Target, an RES domain-containing protein from Sphingomonadaceae (possibly a single domain of it): MTWTTIRLELARTPAFPNGSAARSYVMRLPIAPDGRIDEQEYRHHPEYATVRRFWPNEPDQHGHLLRTAEGWTLSYAPHDPSFRIEATMIRSGSHLMLIEPDGQALPFEVKAIAA

Starting binder, a nanobody of 118 residues: QVQLVESGGGLVQAGGSLRLSCAASRSISGIYKMGWYRQAPGKQRELVADIITGLPPYYADSVKGRFTIARDNAKNTAYLQMNSLKPEDTAVYYCNALRLSGTSENLWGQGTQVTVSS

Computed backbone of the complex, before any changes:
């Protein structure tokens, strides 16, 4: 198990037929060799699970990934809306669905996984 | 600033029980997690039990069925009921609270010694 930096980029959508590298997230989570999120290690150090969001024409955001009953919630700054992801496995080249604060579900591709 | 204060530790015979309490010195908001860690001499600190808002309590495998954690959210107080104590439970027990309010802040108590004699 290793605390790992994971870069996500917006995958193909009707608005972005080739995806968008400018619309990205950088997350840090404890990842086992098989790609599973190590939830026991997360519970030891929840504060290590950080997330940054990069979106054109919006300020960069920095926050935490919080474990909830529904999955993983992205929490930025004290009073910002939360985003949600539903994932237990993180692998390069795979896709994750992130639910933006407006309820829009957007596909993201895992572009890089590095310790 | 805010301090966590543990109480309830001590010396107990194997098979006995202890109840640990942890209270914040001031009212605090934004507590995501409260929990208990323990550390025996020469070993790494390990998570024993915690409560994360909205989730069932978590227990380490070594204490499941013997320990029970509870939290009083109104008082920002955590309790650890330790039953069927074993000599291997001997350690300093630390209360922890993780506050998330834009940034993260880990709060730790000073620890309370639990010693289980055979």

The site combines a helical stretch of the target (E39, Q40, Y42, R43, H44, P46, E47), strand residues (H62, G63, H64, L66, R67, S75) and adjoining loops (T68, A69, Y76, A77). The nanobody meets it with its three binding loops, CDR1, CDR2 and CDR3, and part of its framework. Numbering is sequential along each chain and follows no antibody scheme.

All structures and outcomes here are computed, with none measured in the laboratory. Each variant is made from the best design so far and compared with it, and a substitution is carried forward only where stated.

What happens with Y to F at position 58, in the binder's CDR2?

Result: Predicted binding is about the same. Phenylalanine lies against target Q40 and R43 as tyrosine does, which suggests that the hydroxyl adds little. Elsewhere, binder K33 loses contact with target P46, and binder L98 with target E47, at no evident net cost.

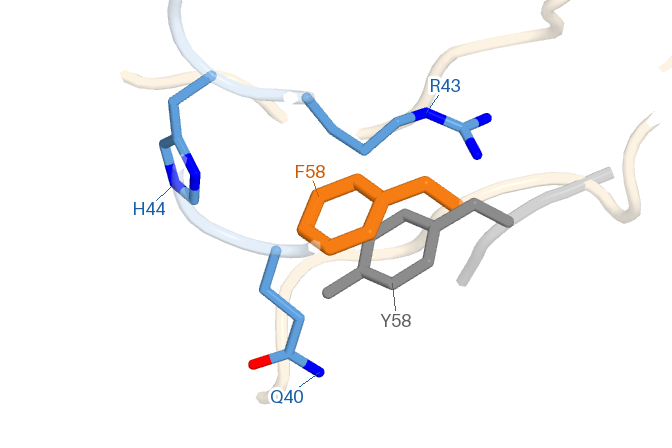
Y to F at position 58, with the old side chain in gray, the new one in orange, and target Q40, R43 and H44 in blue. In every panel, a dashed line is a polar contact in that particular model; the description keeps to bonds found in a majority of the models.

How does the design fare with L to R at position 55, also in CDR2?

Result: It is predicted to bind more weakly. Leucine rests on target R67, T68 and A69, whereas the variant cannot be placed reliably on the target. A plausible cause is repulsion between the new positive charge and target R67.

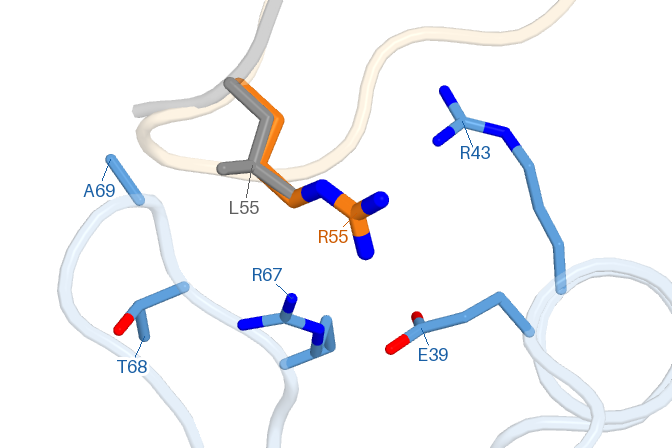
L to R at position 55, with target E39, R43, R67, T68 and A69.

What is the effect of D to K at position 50, in CDR2?

Result: Weaker binding is predicted. Aspartate forms a salt bridge with target R43, and with lysine no dependable binding arrangement emerges. Reversing the charge probably turns an attraction into a repulsion.

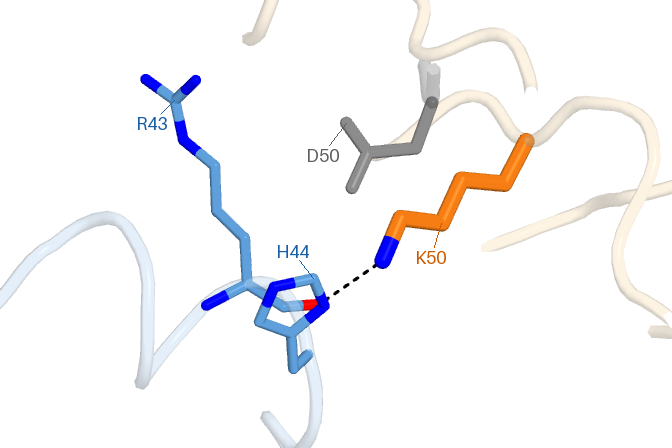
D to K at position 50, beside target R43 and H44.

In CDR3, what follows from L to R at position 98?

Result: This variant is predicted to bind more weakly. Leucine sits against target P46 and E47. Arginine could in principle pair with that glutamate, but the modelled complex is too uncertain to show any such pairing. A compact nonpolar side chain may suit the surface of the proline better.

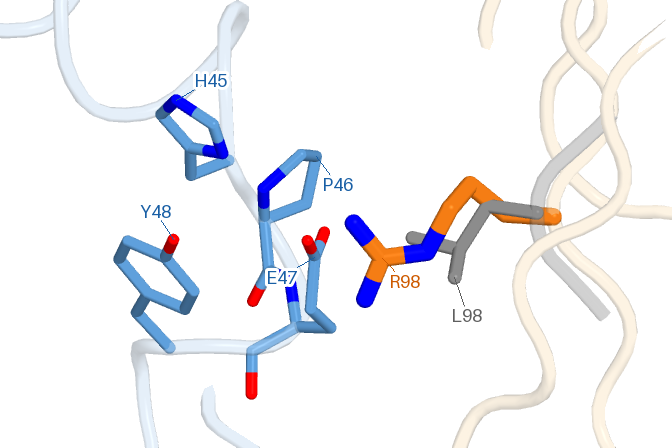
L to R at position 98, overlaid on the earlier design's pose, with target H45, P46, E47 and Y48.

What does L to W at position 55 do in CDR2?

Result: The variant is predicted to bind more tightly and becomes the best design so far. Where leucine touches target R67, T68 and A69, tryptophan spans from R67 to the helical residues E39, Y42 and R43, and hydrogen bonds to the R67 backbone. Its broad ring and NH donor likely suit a patch lined by arginines and a tyrosine.

Contacts also shift elsewhere. Binder L100 gains target P46 and E47, while binder K33, L47 and L98 stop packing against target P46, H44 and E47, respectively.

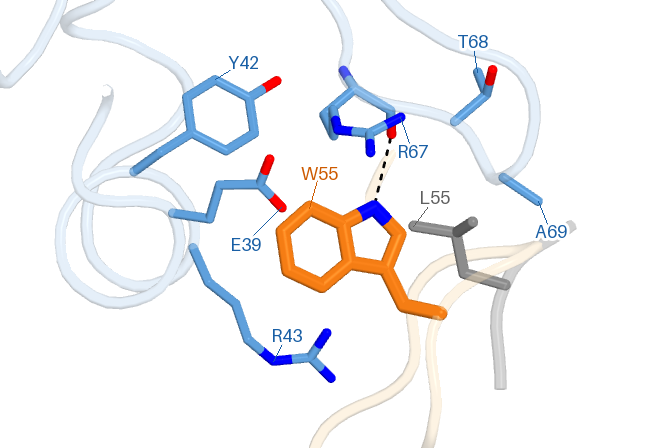
L to W at position 55, among target E39, Y42, R43, R67, T68 and A69.

With W55 in place, what comes of D to Q at position 50?

Result: Binding is predicted to be much weaker. In this design, aspartate holds target R43 through both a salt bridge and a hydrogen bond involving backbone, and the glutamine variant has no trustworthy placement. Since a neutral residue and a positive one both do poorly, the negative charge seems important, though their greater length may also matter.

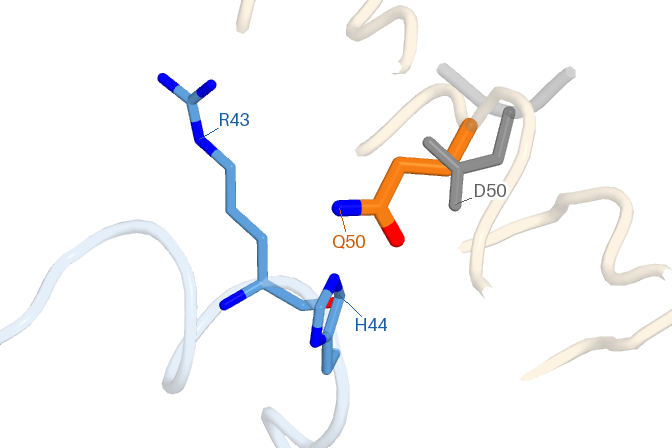
D to Q at position 50, with target R43 and H44.

How does Y to H at position 32, in CDR1, affect the design?

Result: The design is predicted to bind much more weakly. Tyrosine nestles against target Y42, P46 and L66, with hydrogen bonds to Y42 and the R67 backbone. With histidine, the binder's position is uncertain. The smaller, more polar ring probably cannot cover this hydrophobic patch and still reach those partners.

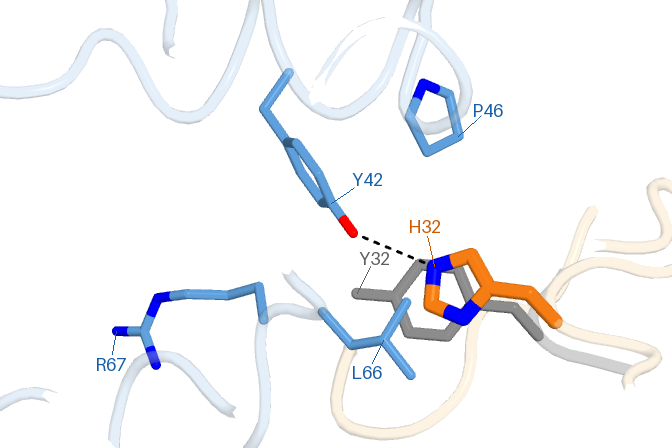
Y to H at position 32, with target Y42, P46, L66 and R67.

What about P to I at position 56, in CDR2?

Result: The prediction is essentially unchanged. Both residues make a backbone hydrogen bond to target R43, so this position appears to contribute through its main chain, which the substitution preserves.

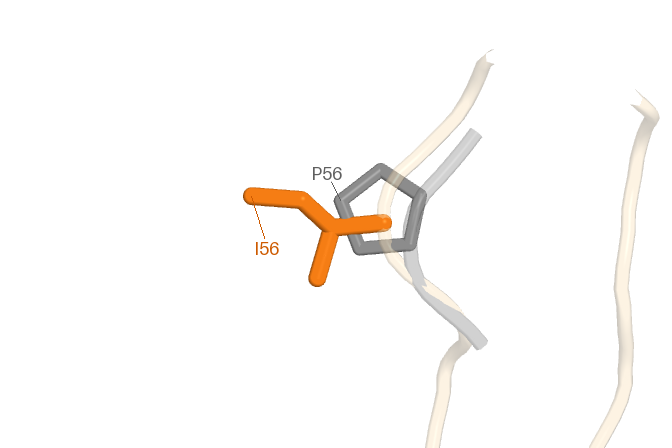
P to I at position 56, with no target residue near enough to be drawn.

What happens with G to Y at position 54, in the same loop?

Result: Tighter binding is predicted, and Y54 joins W55 in the best design so far. Glycine has no consistent contact, while tyrosine covers target R67, T68 and A69 and hydrogen bonds to R67. It thus takes up the loop surface that binder L55 occupies in the starting design.

Binder L98 also regains target E47. These gains apparently outweigh the loss of hydrogen bonds from binder K33 and W55 to the target backbone at R43 and R67, respectively.

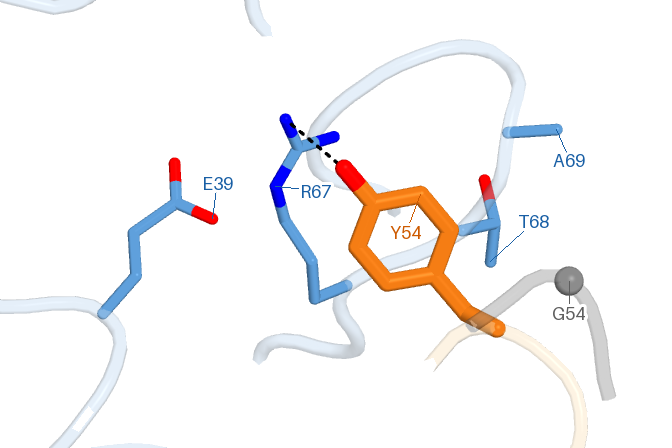
G to Y at position 54, with target E39, R67, T68 and A69.

In CDR3, what is the effect of G to S at position 102?

Result: This variant is predicted to bind more tightly, so S102 is carried forward too. Serine keeps glycine's backbone hydrogen bond to target H62 and also packs against that histidine. The added contact may explain the gain, perhaps helped by a less flexible loop.

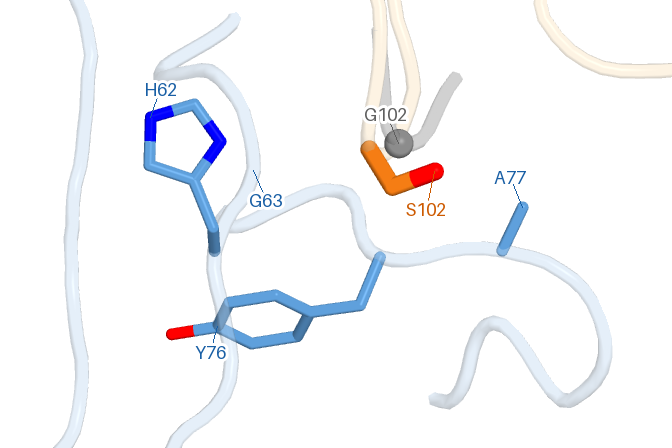
G to S at position 102, near target H62, G63, Y76 and A77.

How does the design respond to Y to L at position 32, in CDR1?

Result: It is predicted to bind far more weakly. Leucine retains only target P46, giving up the packing with Y42 and L66 and the hydrogen bond to the R67 backbone. Taken with the histidine variant, this suggests that neither a ring nor hydrophobicity is enough without tyrosine's reach and hydroxyl.

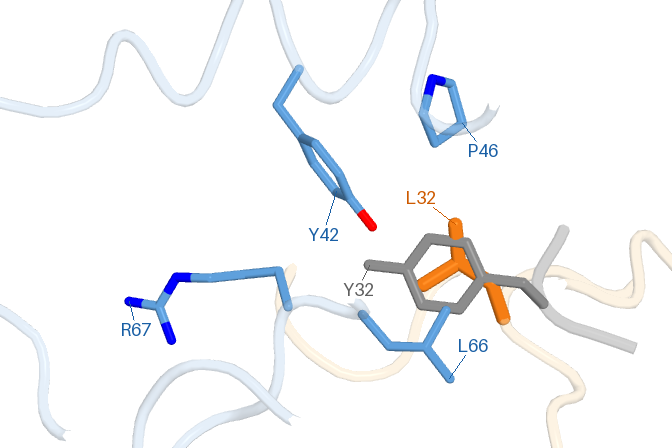
Y to L at position 32, with target Y42, P46, L66 and R67.

What follows from S to T at position 101, in CDR3?

Result: Predicted binding stays about level. Serine hydrogen bonds with target H64, including from backbone to backbone, and touches target A77. Threonine keeps a backbone hydrogen bond to H64 but loses the rest. The contacts do not explain why this costs so little.

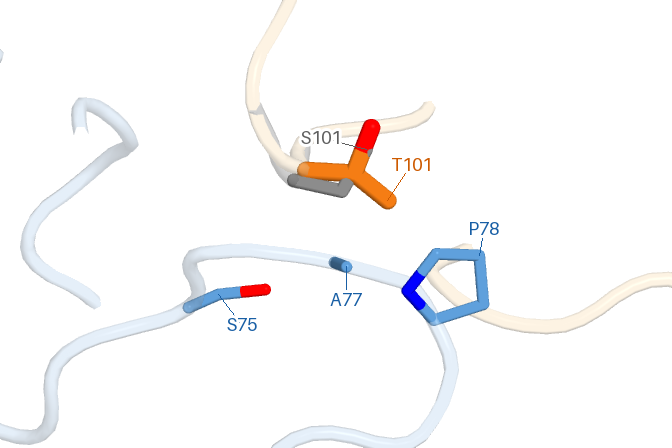
S to T at position 101, near target S75, A77 and P78.

What does P to I at position 57 do in CDR2?

Result: The variant is predicted to bind more weakly. Proline only grazes target R43 and isoleucine makes no lasting contact, so direct interactions hardly account for the drop. Proline's rigidity may help to shape the loop that carries binder Y54 and W55.

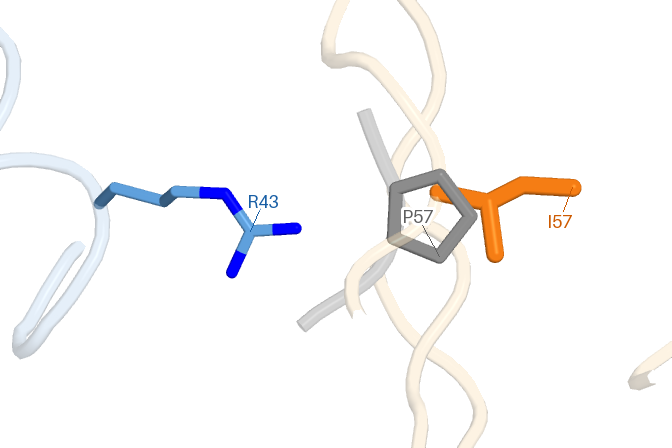
P to I at position 57, with target R43.

What comes of S to N at position 104, in CDR3?

Result: Much weaker binding is predicted. Serine just brushes target E47 and H64, whereas asparagine presses against E47. Over in CDR2, binder Y54 loses both its hydrogen bond and its packing with target R67. The larger side chain may shift the whole binder, so that a local contact comes at the expense of more valuable ones.

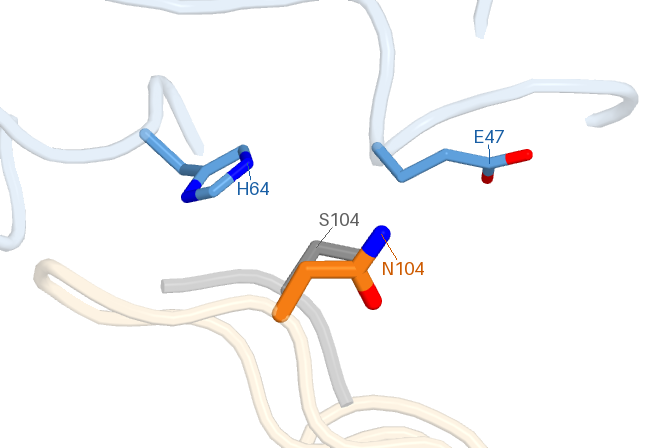
S to N at position 104, with target E47 and H64.

How does the design fare with Y to G at position 54, restoring the starting residue?

Result: It is predicted to bind more weakly. Glycine has no side chain to replace tyrosine's hydrogen bond to target R67 or its coverage of R67, T68 and A69. Tyrosine therefore still appears useful with binder S102 present.

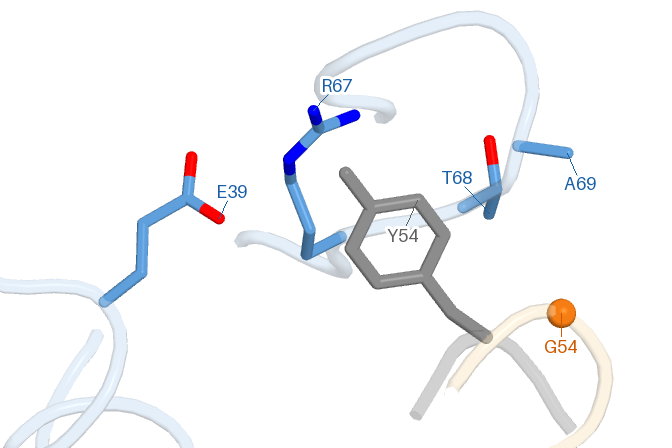
Y to G at position 54, with target E39, R67, T68 and A69.

What is the effect of I to L at position 52, in CDR2?

Result: The two designs are predicted to bind about equally well. Either isomer lies against target R43, suggesting some tolerance in shape here. Binder K33 recovers its hydrogen bond to the R43 backbone, with no clear benefit.

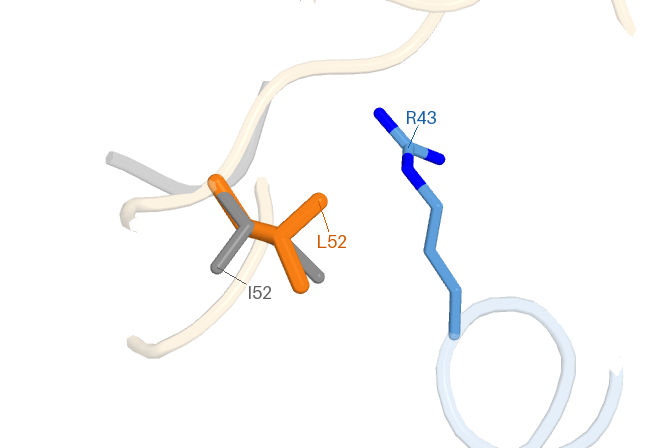
I to L at position 52, beside target R43.

What happens with W to L at position 55, another return to a starting residue?

Result: The variant is predicted to bind much more weakly. Leucine keeps target R67 but loses tryptophan's contacts with E39, Y42 and R43. Neighbouring binder Y54 also loses its hydrogen bond to target R67 and its packing with R67 and T68. Tryptophan thus seems both to engage the helix and to hold that tyrosine in position.

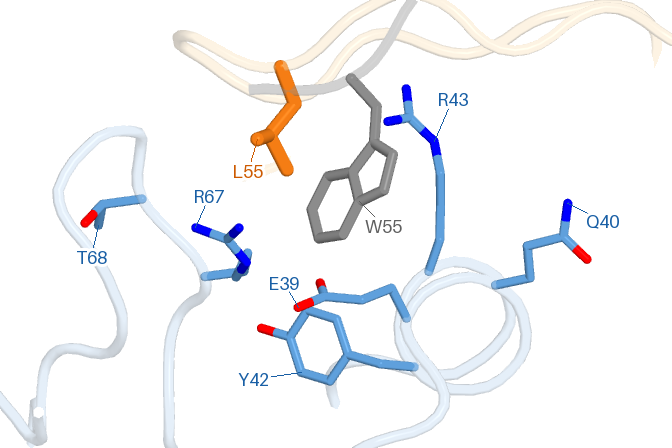
W to L at position 55, among target E39, Q40, Y42, R43, R67 and T68.

In CDR3, what follows from L to Y at position 100?

Result: Predicted binding is far weaker. Leucine fits among target P46, E47, H64 and L66, where helix and strand meet, and the tyrosine variant yields no reliable complex. The longer, rigid side chain with its polar tip may not fit that space.

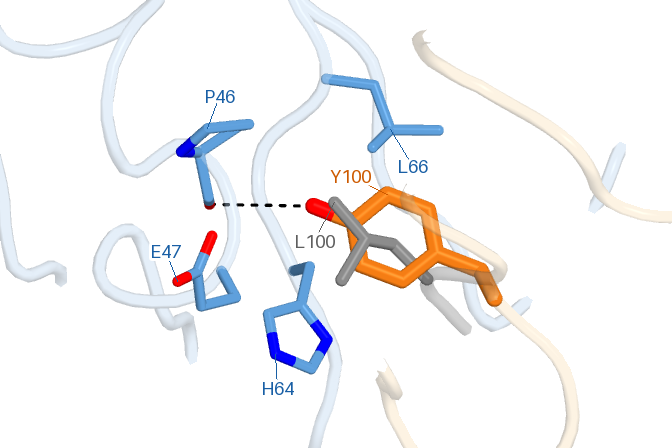
L to Y at position 100, with target P46, E47, H64 and L66.

The best design overall carries G to Y at position 54, L to W at position 55 and G to S at position 102. It is predicted to bind much more tightly than the starting nanobody, with moderate confidence in the modelled interface.

Its sequence: QVQLVESGGGLVQAGGSLRLSCAASRSISGIYKMGWYRQAPGKQRELVADIITYWPPYYADSVKGRFTIARDNAKNTAYLQMNSLKPEDTAVYYCNALRLSSTSENLWGQGTQVTVSS

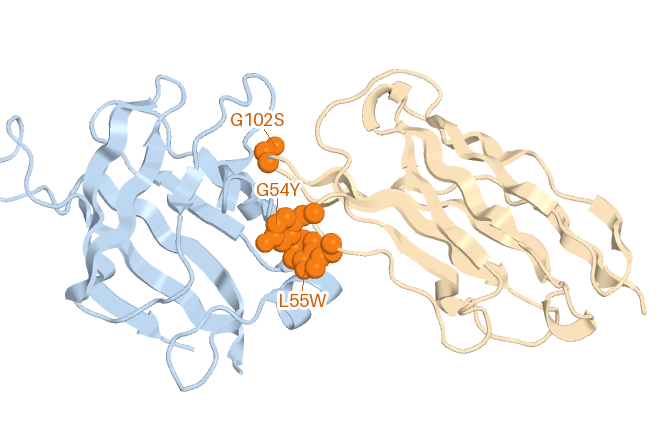
The whole final complex, with the target in pale blue, the binder in pale orange and the side chains that differ from the start as orange spheres.

Against this target, the predictions favor large aromatic side chains with hydrogen-bonding groups around target Y42 and R67. Binder Y32 covers the hydrophobic patch of Y42, P46 and L66, binder W55 bridges the helix and R67, and binder Y54 covers R67 through A69. Target R43 is best served by aspartate at binder position 50, with isoleucine or leucine at 52. In CDR3, the predictions favor leucine at 100 between helix and strand, and small polar residues at 101 and 102, with backbone hydrogen bonds to target H64 and H62. Binder positions 56 and 58 tolerate the substitutions tried.

The predictions disfavor positive charge at binder positions 50, 55 and 98, loss of the acid at 50, and smaller residues in place of the aromatics at 32, 54 and 55. They also argue against replacing the proline at 57 with isoleucine, or enlarging position 100 to tyrosine or position 104 to asparagine.